Client: My target is a bacterial HigA2-like helix-turn-helix domain-containing protein: MVRKSIDRSTAAEITRGIGNVFADLGMPDAEERQTKLRLAYALNAVIDRARLSQAAAAARLGINQPKVSALRNYKLEGFSVERLMTLLNALDQDVEIVIRKKPRSRAAARISVVAA

My starting design is a minibinder of 93 residues: SNLVPDPKALQEYVKSYAGLSPEELVIFVLNLMDVMEEFMEPIAKGITDETIEKLEEIYELLKKDPYADKKTKKQFKKLIKELKKAFKKYKRQ

Here is the predicted structure of the unmutated complex.
Amino acid sequence: MVRKSIDRSTAAEITRGIGNVFADLGMPDAEERQTKLRLAYALNAVIDRARLSQAAAAARLGINQPKVSALRNYKLEGFSVERLMTLLNALDQDVEIVIRKKPRSRAAARISVVAA
Amino acid sequence: SNLVPDPKALQEYVKSYAGLSPEELVIFVLNLMDVMEEFMEPIAKGITDETIEKLEEIYELLKKDPYADKKTKKQFKKLIKELKKAFKKYKRQ
Repeated sequence: MVRKSIDRSTAAEITRGIGNVFADLGMPDAEERQTKLRLAYALNAVIDRARLSQAAAAARLGINQPKVSALRNYKLEGFSVERLMTLLNALDQDVEIVIRKKPRSRAAARISVVAA
Repeated sequence: SNLVPDPKALQEYVKSYAGLSPEELVIFVLNLMDVMEEFMEPIAKGITDETIEKLEEIYELLKKDPYADKKTKKQFKKLIKELKKAFKKYKRQ
């Protein structure tokens, strides 16, 4: 459980977080860009742990090998957030969405992705 | 809408790597690489020597990061080299 280990040892780091470079630079769709990247990172971590070849990953994910290559290289324009979540489901990963009130200490609400 | 990144904002973002966990640092680097690949020239025109120094510091941390794969380390180093070359071109102007 990622929540348990992170909560005790990295509270200040989690509170600070990595920020959102896309937002800091004023780019459109900043939250979506970062969310896709975090979900793709989680997907790729599962592919690596399962030691799937590109062909095996394509079969498991139900997408062609060029799409797997795009995922592996973080070329995410052809993926939606919803699609990345269903791809995680295809690798037997549950996706849980937790909604919490923004703490008053932060000026803006944010979207986070945390792997368990 | 602002389609081109503000180099000063990138400068501040790069300074914010301190205190990140090893896994958070990988995500931070992946974000940077995406921006660097898309906007190399605009970034190079507006950054400073300090930004380059911070990127090199981040790379040294990434090299030791157990969550970073070899492909990510290699590509980030390549992008830093490319940015330094472009930066030197504009600095001389």

Where do they meet?

Consultant: Mostly along the binder's second helix. It lies against the target's hydrophobic V21, F22, L25, L37, Y41 and Y74, with the positively charged R33, R38 and K75 nearby. The binder's opening loop and first helix cover the target's stretch from V21 to P28. All structures and binding outcomes here are computed predictions, not measurements.

Client: Take the starting design as the reference, meaning the best so far. Which binds more tightly, that or the N31E mutant?

Consultant: The mutant is predicted to. Binder N31, in the second helix, rests against target V21, F22 and L37. Glutamate keeps those contacts and adds a hydrogen bond to target Q34 and a salt bridge to R38, which probably explain the gain. N31E is carried forward into the reference.

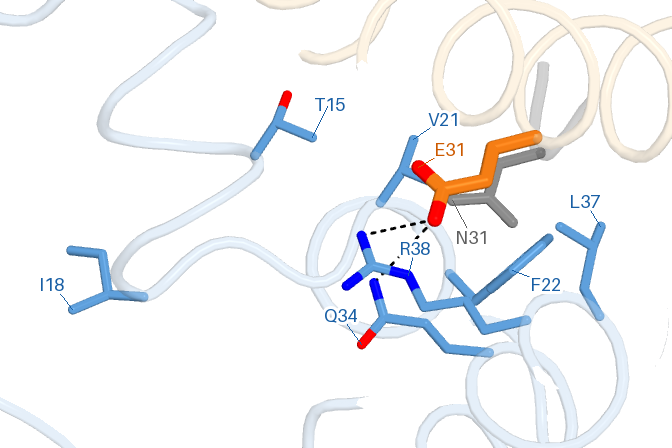
Binder N31E near target V21, F22, Q34, L37 and R38, with the old side chain gray, the new one orange and target residues blue. Each close-up shows one of several predicted models, with close polar atoms joined by dashes; the text follows the consensus of the predictions, so the two can differ.

Client: Does adding A18E make binding tighter or looser?

Consultant: Neither; predicted binding is about the same. At this binder loop position, neither alanine nor glutamate makes lasting contact with the target, so the added charge has no evident partner. The reference keeps A18.

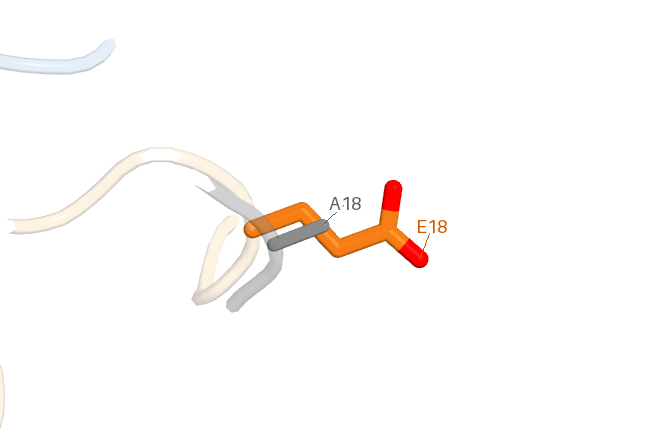
Binder A18E, with no target residue close enough to be drawn.

Client: Any binding penalty from K71L?

Consultant: None is predicted, and no bonus either. K71, in the binder's fourth helix, hydrogen bonds to target N73. Leucine only leans against N73, but binder Q75 picks up a hydrogen bond to it, which may compensate. K71 stays.

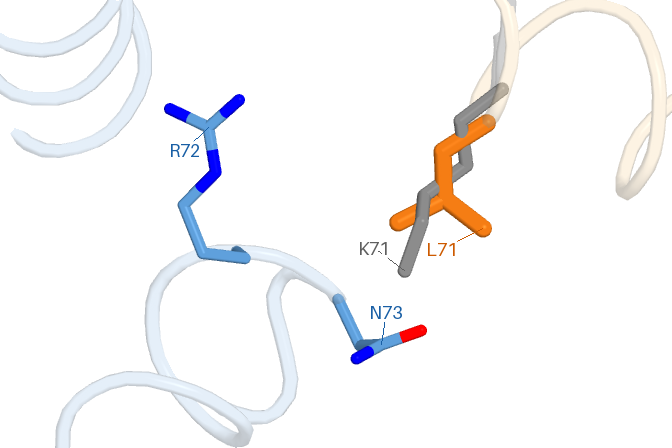
Binder K71L beside target R72 and N73.

Client: Does E23K make this a better binder?

Consultant: No, it is predicted to be a worse one. E23, early in the binder's second helix, lies against target Y41 and hydrogen bonds to it. Lysine cannot accept a hydrogen bond from the tyrosine hydroxyl and hardly reaches the residue, a likely reason for the drop. E23 stays.

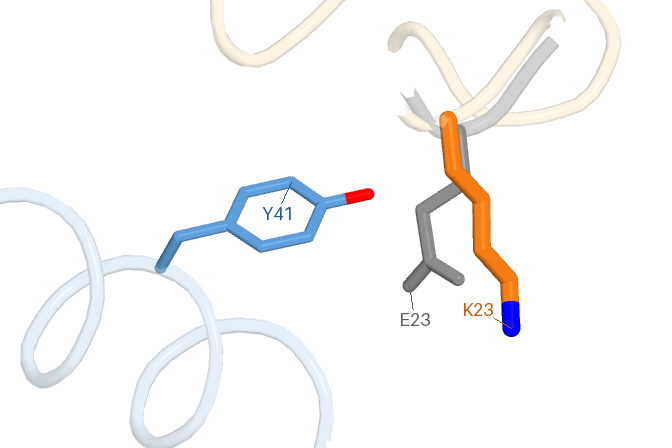
Binder E23K beside target Y41.

Client: Does the Y67I mutant lose affinity?

Consultant: Yes, predicted affinity is lost. This binder loop residue only grazes target Y41, whether tyrosine or isoleucine, so the contacts do not explain the result. The reference keeps Y67.

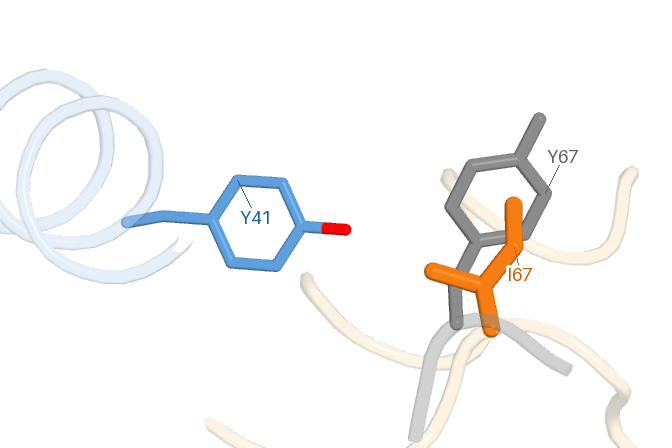
Binder Y67I with target Y41.

Client: Where does I27E stand relative to the reference?

Consultant: Far behind in predicted binding. I27, in the binder's second helix, nestles against target R38 and Y41. The mutant cannot be placed reliably on the target, so its contacts are unknown. Presumably, burying a charge in place of a hydrophobic side chain costs more than the nearby arginine can repay. I27 stays.

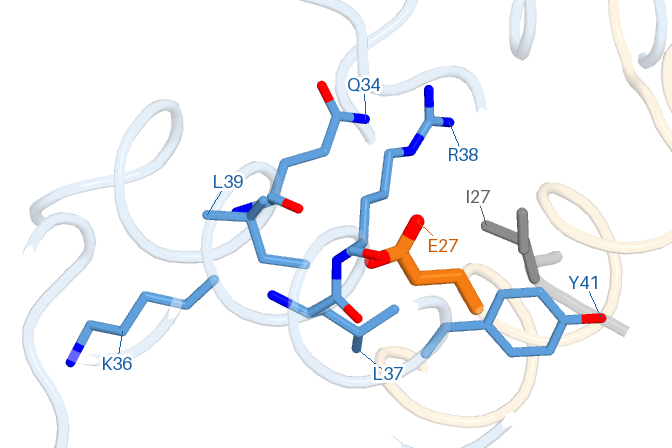
Binder I27E, superimposed on the reference pose, with target Q34, L37, R38 and Y41.

Client: Compare E38L with the reference: which binds more tightly?

Consultant: The reference, by prediction, so E38 stays. This glutamate in the binder's second helix forms a salt bridge with target R33, whereas leucine merely brushes target M27 and R33. Binder D34 also loses its bridge to R33, suggesting that the acidic side chains hold that arginine together.

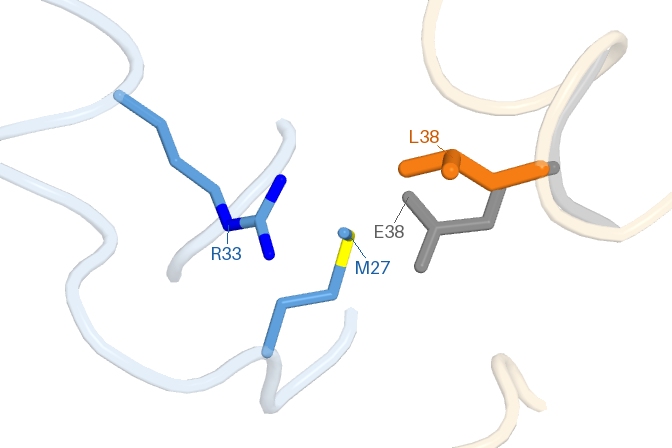
Binder E38L beside target M27 and R33.

Client: Does the E37N mutant bind more tightly or more loosely?

Consultant: Far more loosely, the prediction says. E37, also in the binder's second helix, pairs with target K75, and neutral, shorter asparagine cannot form that salt bridge. This is a plausible cause, though the mutant has no trustworthy bound structure to inspect. The reference keeps E37.

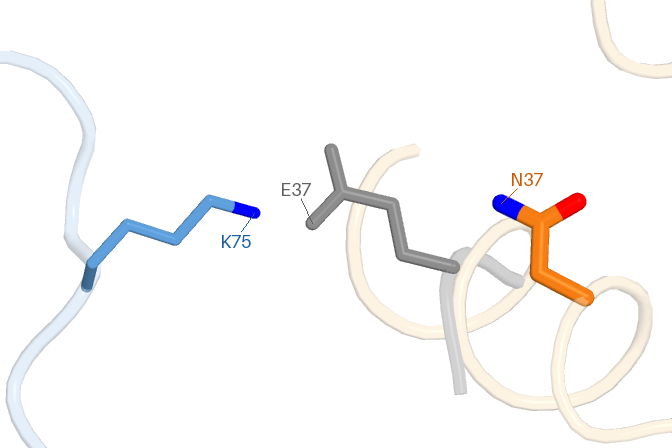
Binder E37N, superimposed on the reference pose, with target K75.

Client: Any binding penalty from E23M?

Consultant: Yes, a predicted penalty. Methionine preserves the contact with target Y41 and also reaches target A115, but the hydrogen bond to Y41 is gone. Lysine loses it too, which suggests that the bond matters and hydrophobic contact does not replace it. E23 stays again.

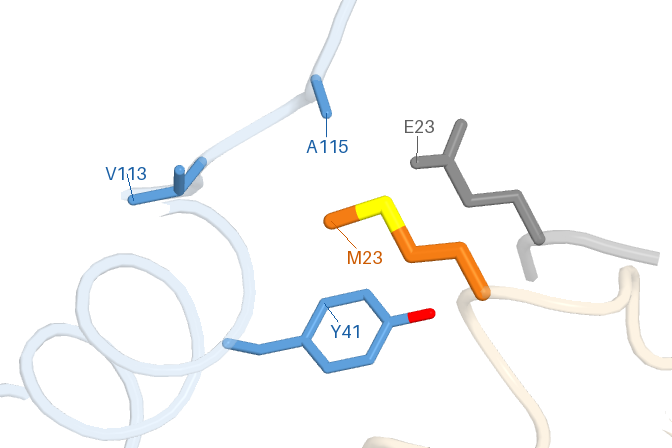
Binder E23M with target Y41, V113 and A115.

Client: Does Y17W improve the binder?

Consultant: No, computed binding is weaker. Neither aromatic residue at this binder loop position touches the target consistently, so the contacts offer no explanation. Y17 is retained.

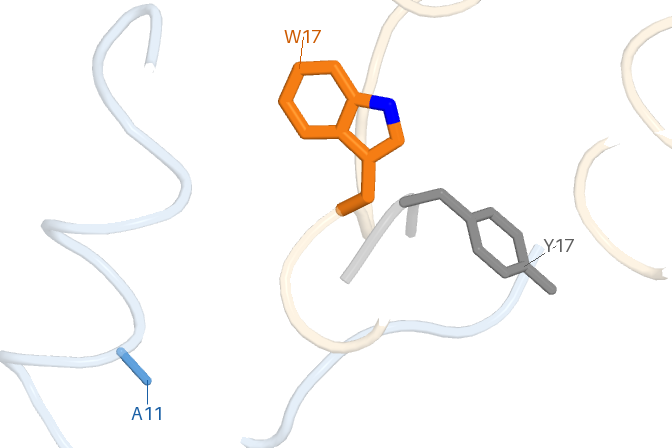
Binder Y17W with target A11.

Client: Does the L3F mutant lose affinity?

Consultant: No, it is predicted to gain affinity. L3, in the binder's opening loop, lies over target G26, M27 and P28. Phenylalanine covers the same residues and extends to target L25. Its broad ring probably fits this largely nonpolar patch more fully. L3F joins N31E in the reference.

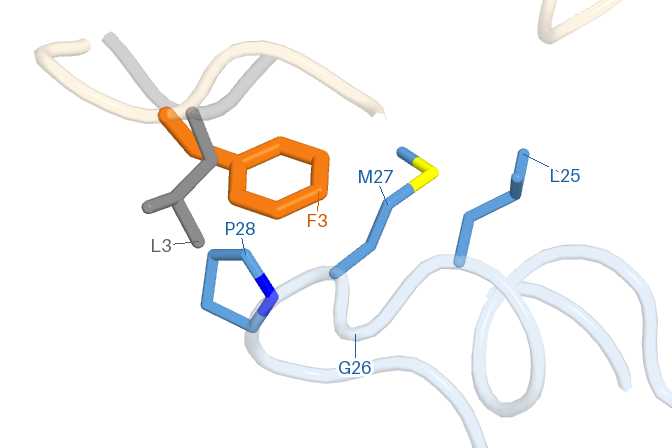
Binder L3F with target L25, G26, M27 and P28.

Client: Where does Y13V stand against that reference?

Consultant: Far ahead in predicted binding. Y13, in the binder's first helix, contacts target V21 and the acidic D24. The smaller valine meets target V21 and L25, both hydrophobic like itself.

Other contacts shift too. Binder F28 now touches target V21, binder E31 hydrogen bonds to the backbone of V21, and binder E24 takes over from E31 in the salt bridge with target R38. Binder F3 and P5 let go of target L25. Removing the bulky ring may allow the surfaces to settle into a better fit. The reference becomes N31E+L3F+Y13V.

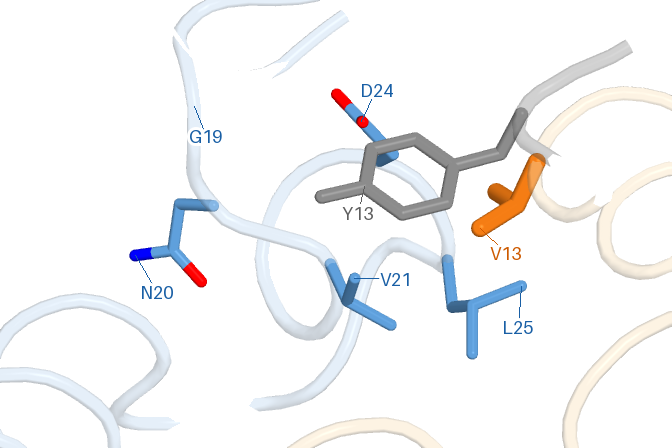
Binder Y13V with target G19, N20, V21, D24 and L25.

Client: Which binds more tightly, the L30V mutant or the reference?

Consultant: The reference is expected to. L30, in the binder's second helix, sits against target L37 and Y74. Valine has the same partners, so the contacts alone do not account for the loss. It may fill the space less well, and its β-branched shape is generally less suited to a helix. L30 stays.

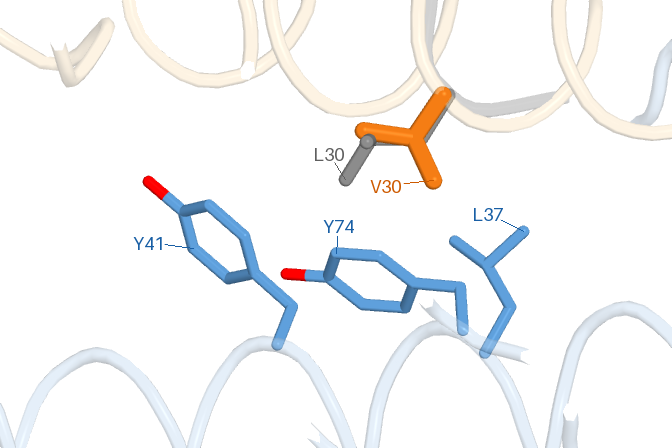
Binder L30V with target L37, Y41 and Y74.

Client: Is binding tighter or looser with E31I?

Consultant: Looser, as modelled. Isoleucine still contacts target V21 and F22 and adds L37, but gives up the hydrogen bonds to target Q34 and the V21 backbone. Elsewhere, binder L20 meets target I18, while binder E24 touches target G17 and hydrogen bonds to the I18 backbone. Those additions apparently fail to offset the loss of glutamate's polar contacts. E31 stays.

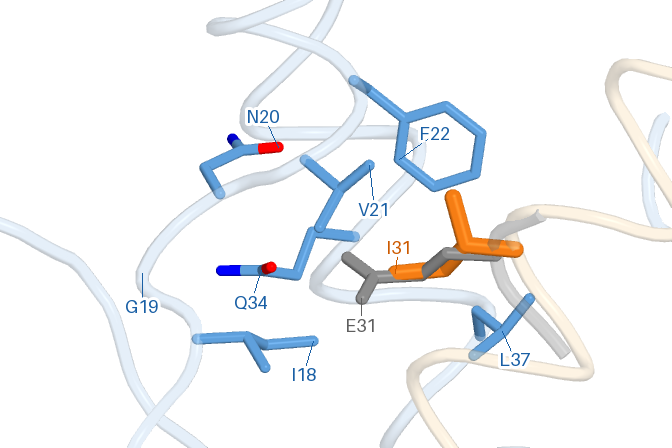
Binder E31I with target I18, V21, F22, Q34 and L37.

Client: Any binding penalty from S16D?

Consultant: No predicted penalty, and no bonus. Neither serine nor aspartate at this spot in the binder's first helix engages the target persistently, which fits the lack of change. The reference keeps S16.

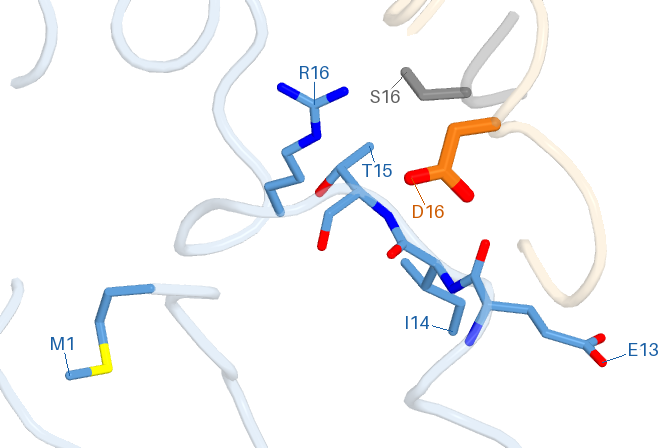
Binder S16D with target M1, E13, I14, T15 and R16.

Client: Does K71L make a better binder out of the current reference?

Consultant: No, predicted binding is about the same. As before, binder K71's hydrogen bond to target N73 disappears and binder Q75 supplies one instead. Here leucine only skims target R72 and N73. The substitution is not carried forward.

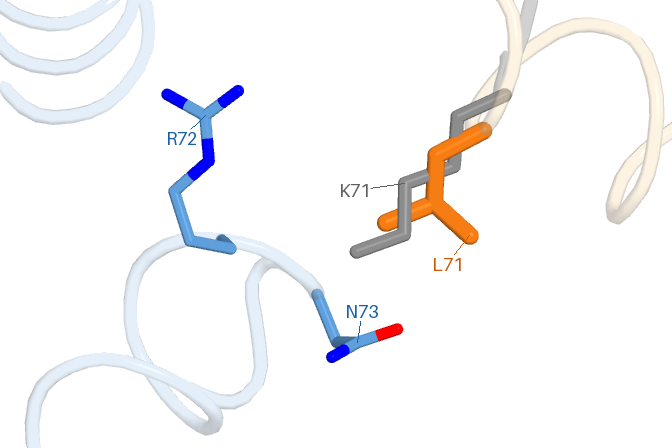
Binder K71L with target R72 and N73.

Client: Which design is best overall?

Consultant: N31E+L3F+Y13V, which is predicted to bind far better than the starting design and has a confidently modelled interface. Its sequence is: SNFVPDPKALQEVVKSYAGLSPEELVIFVLELMDVMEEFMEPIAKGITDETIEKLEEIYELLKKDPYADKKTKKQFKKLIKELKKAFKKYKRQ

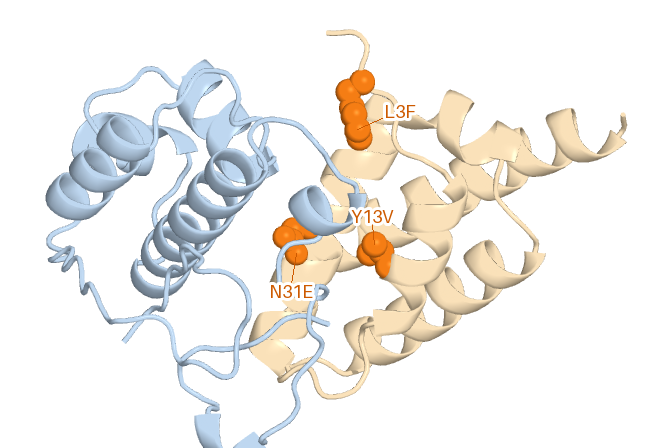
The whole final complex, with the target pale blue, the binder pale orange and the substituted binder side chains F3, V13 and E31 as orange spheres.

Client: What does this target want from a binder?

Consultant: The predictions favor a second helix that combines hydrophobic packing with well-placed acidic residues. Binder I27 and L30 supply packing around target L37, Y41 and Y74. Binder E37 pairs with target K75, binder D34 and E38 with target R33, and binder E24 with target R38, although D34 and E24 are not tested by substitution. Glutamate is also favored for hydrogen bonding, at binder position 23 to target Y41, and at position 31 to target Q34 and the V21 backbone.

Outside that helix, the preferred size depends on the spot: an aromatic ring at binder position 3 over the target's G26 to P28 loop, but a small hydrophobic residue at position 13 against target V21 and L25.

Above all, the predictions argue against an acidic residue at binder position 27 and against losing the glutamate at 37. They also favor keeping the glutamates at 23, 31 and 38, the longer leucine at 30, and Y17 and Y67, even though those tyrosines make little contact with the target. The substitutions tried at binder positions 16, 18 and 71 offer no predicted advantage.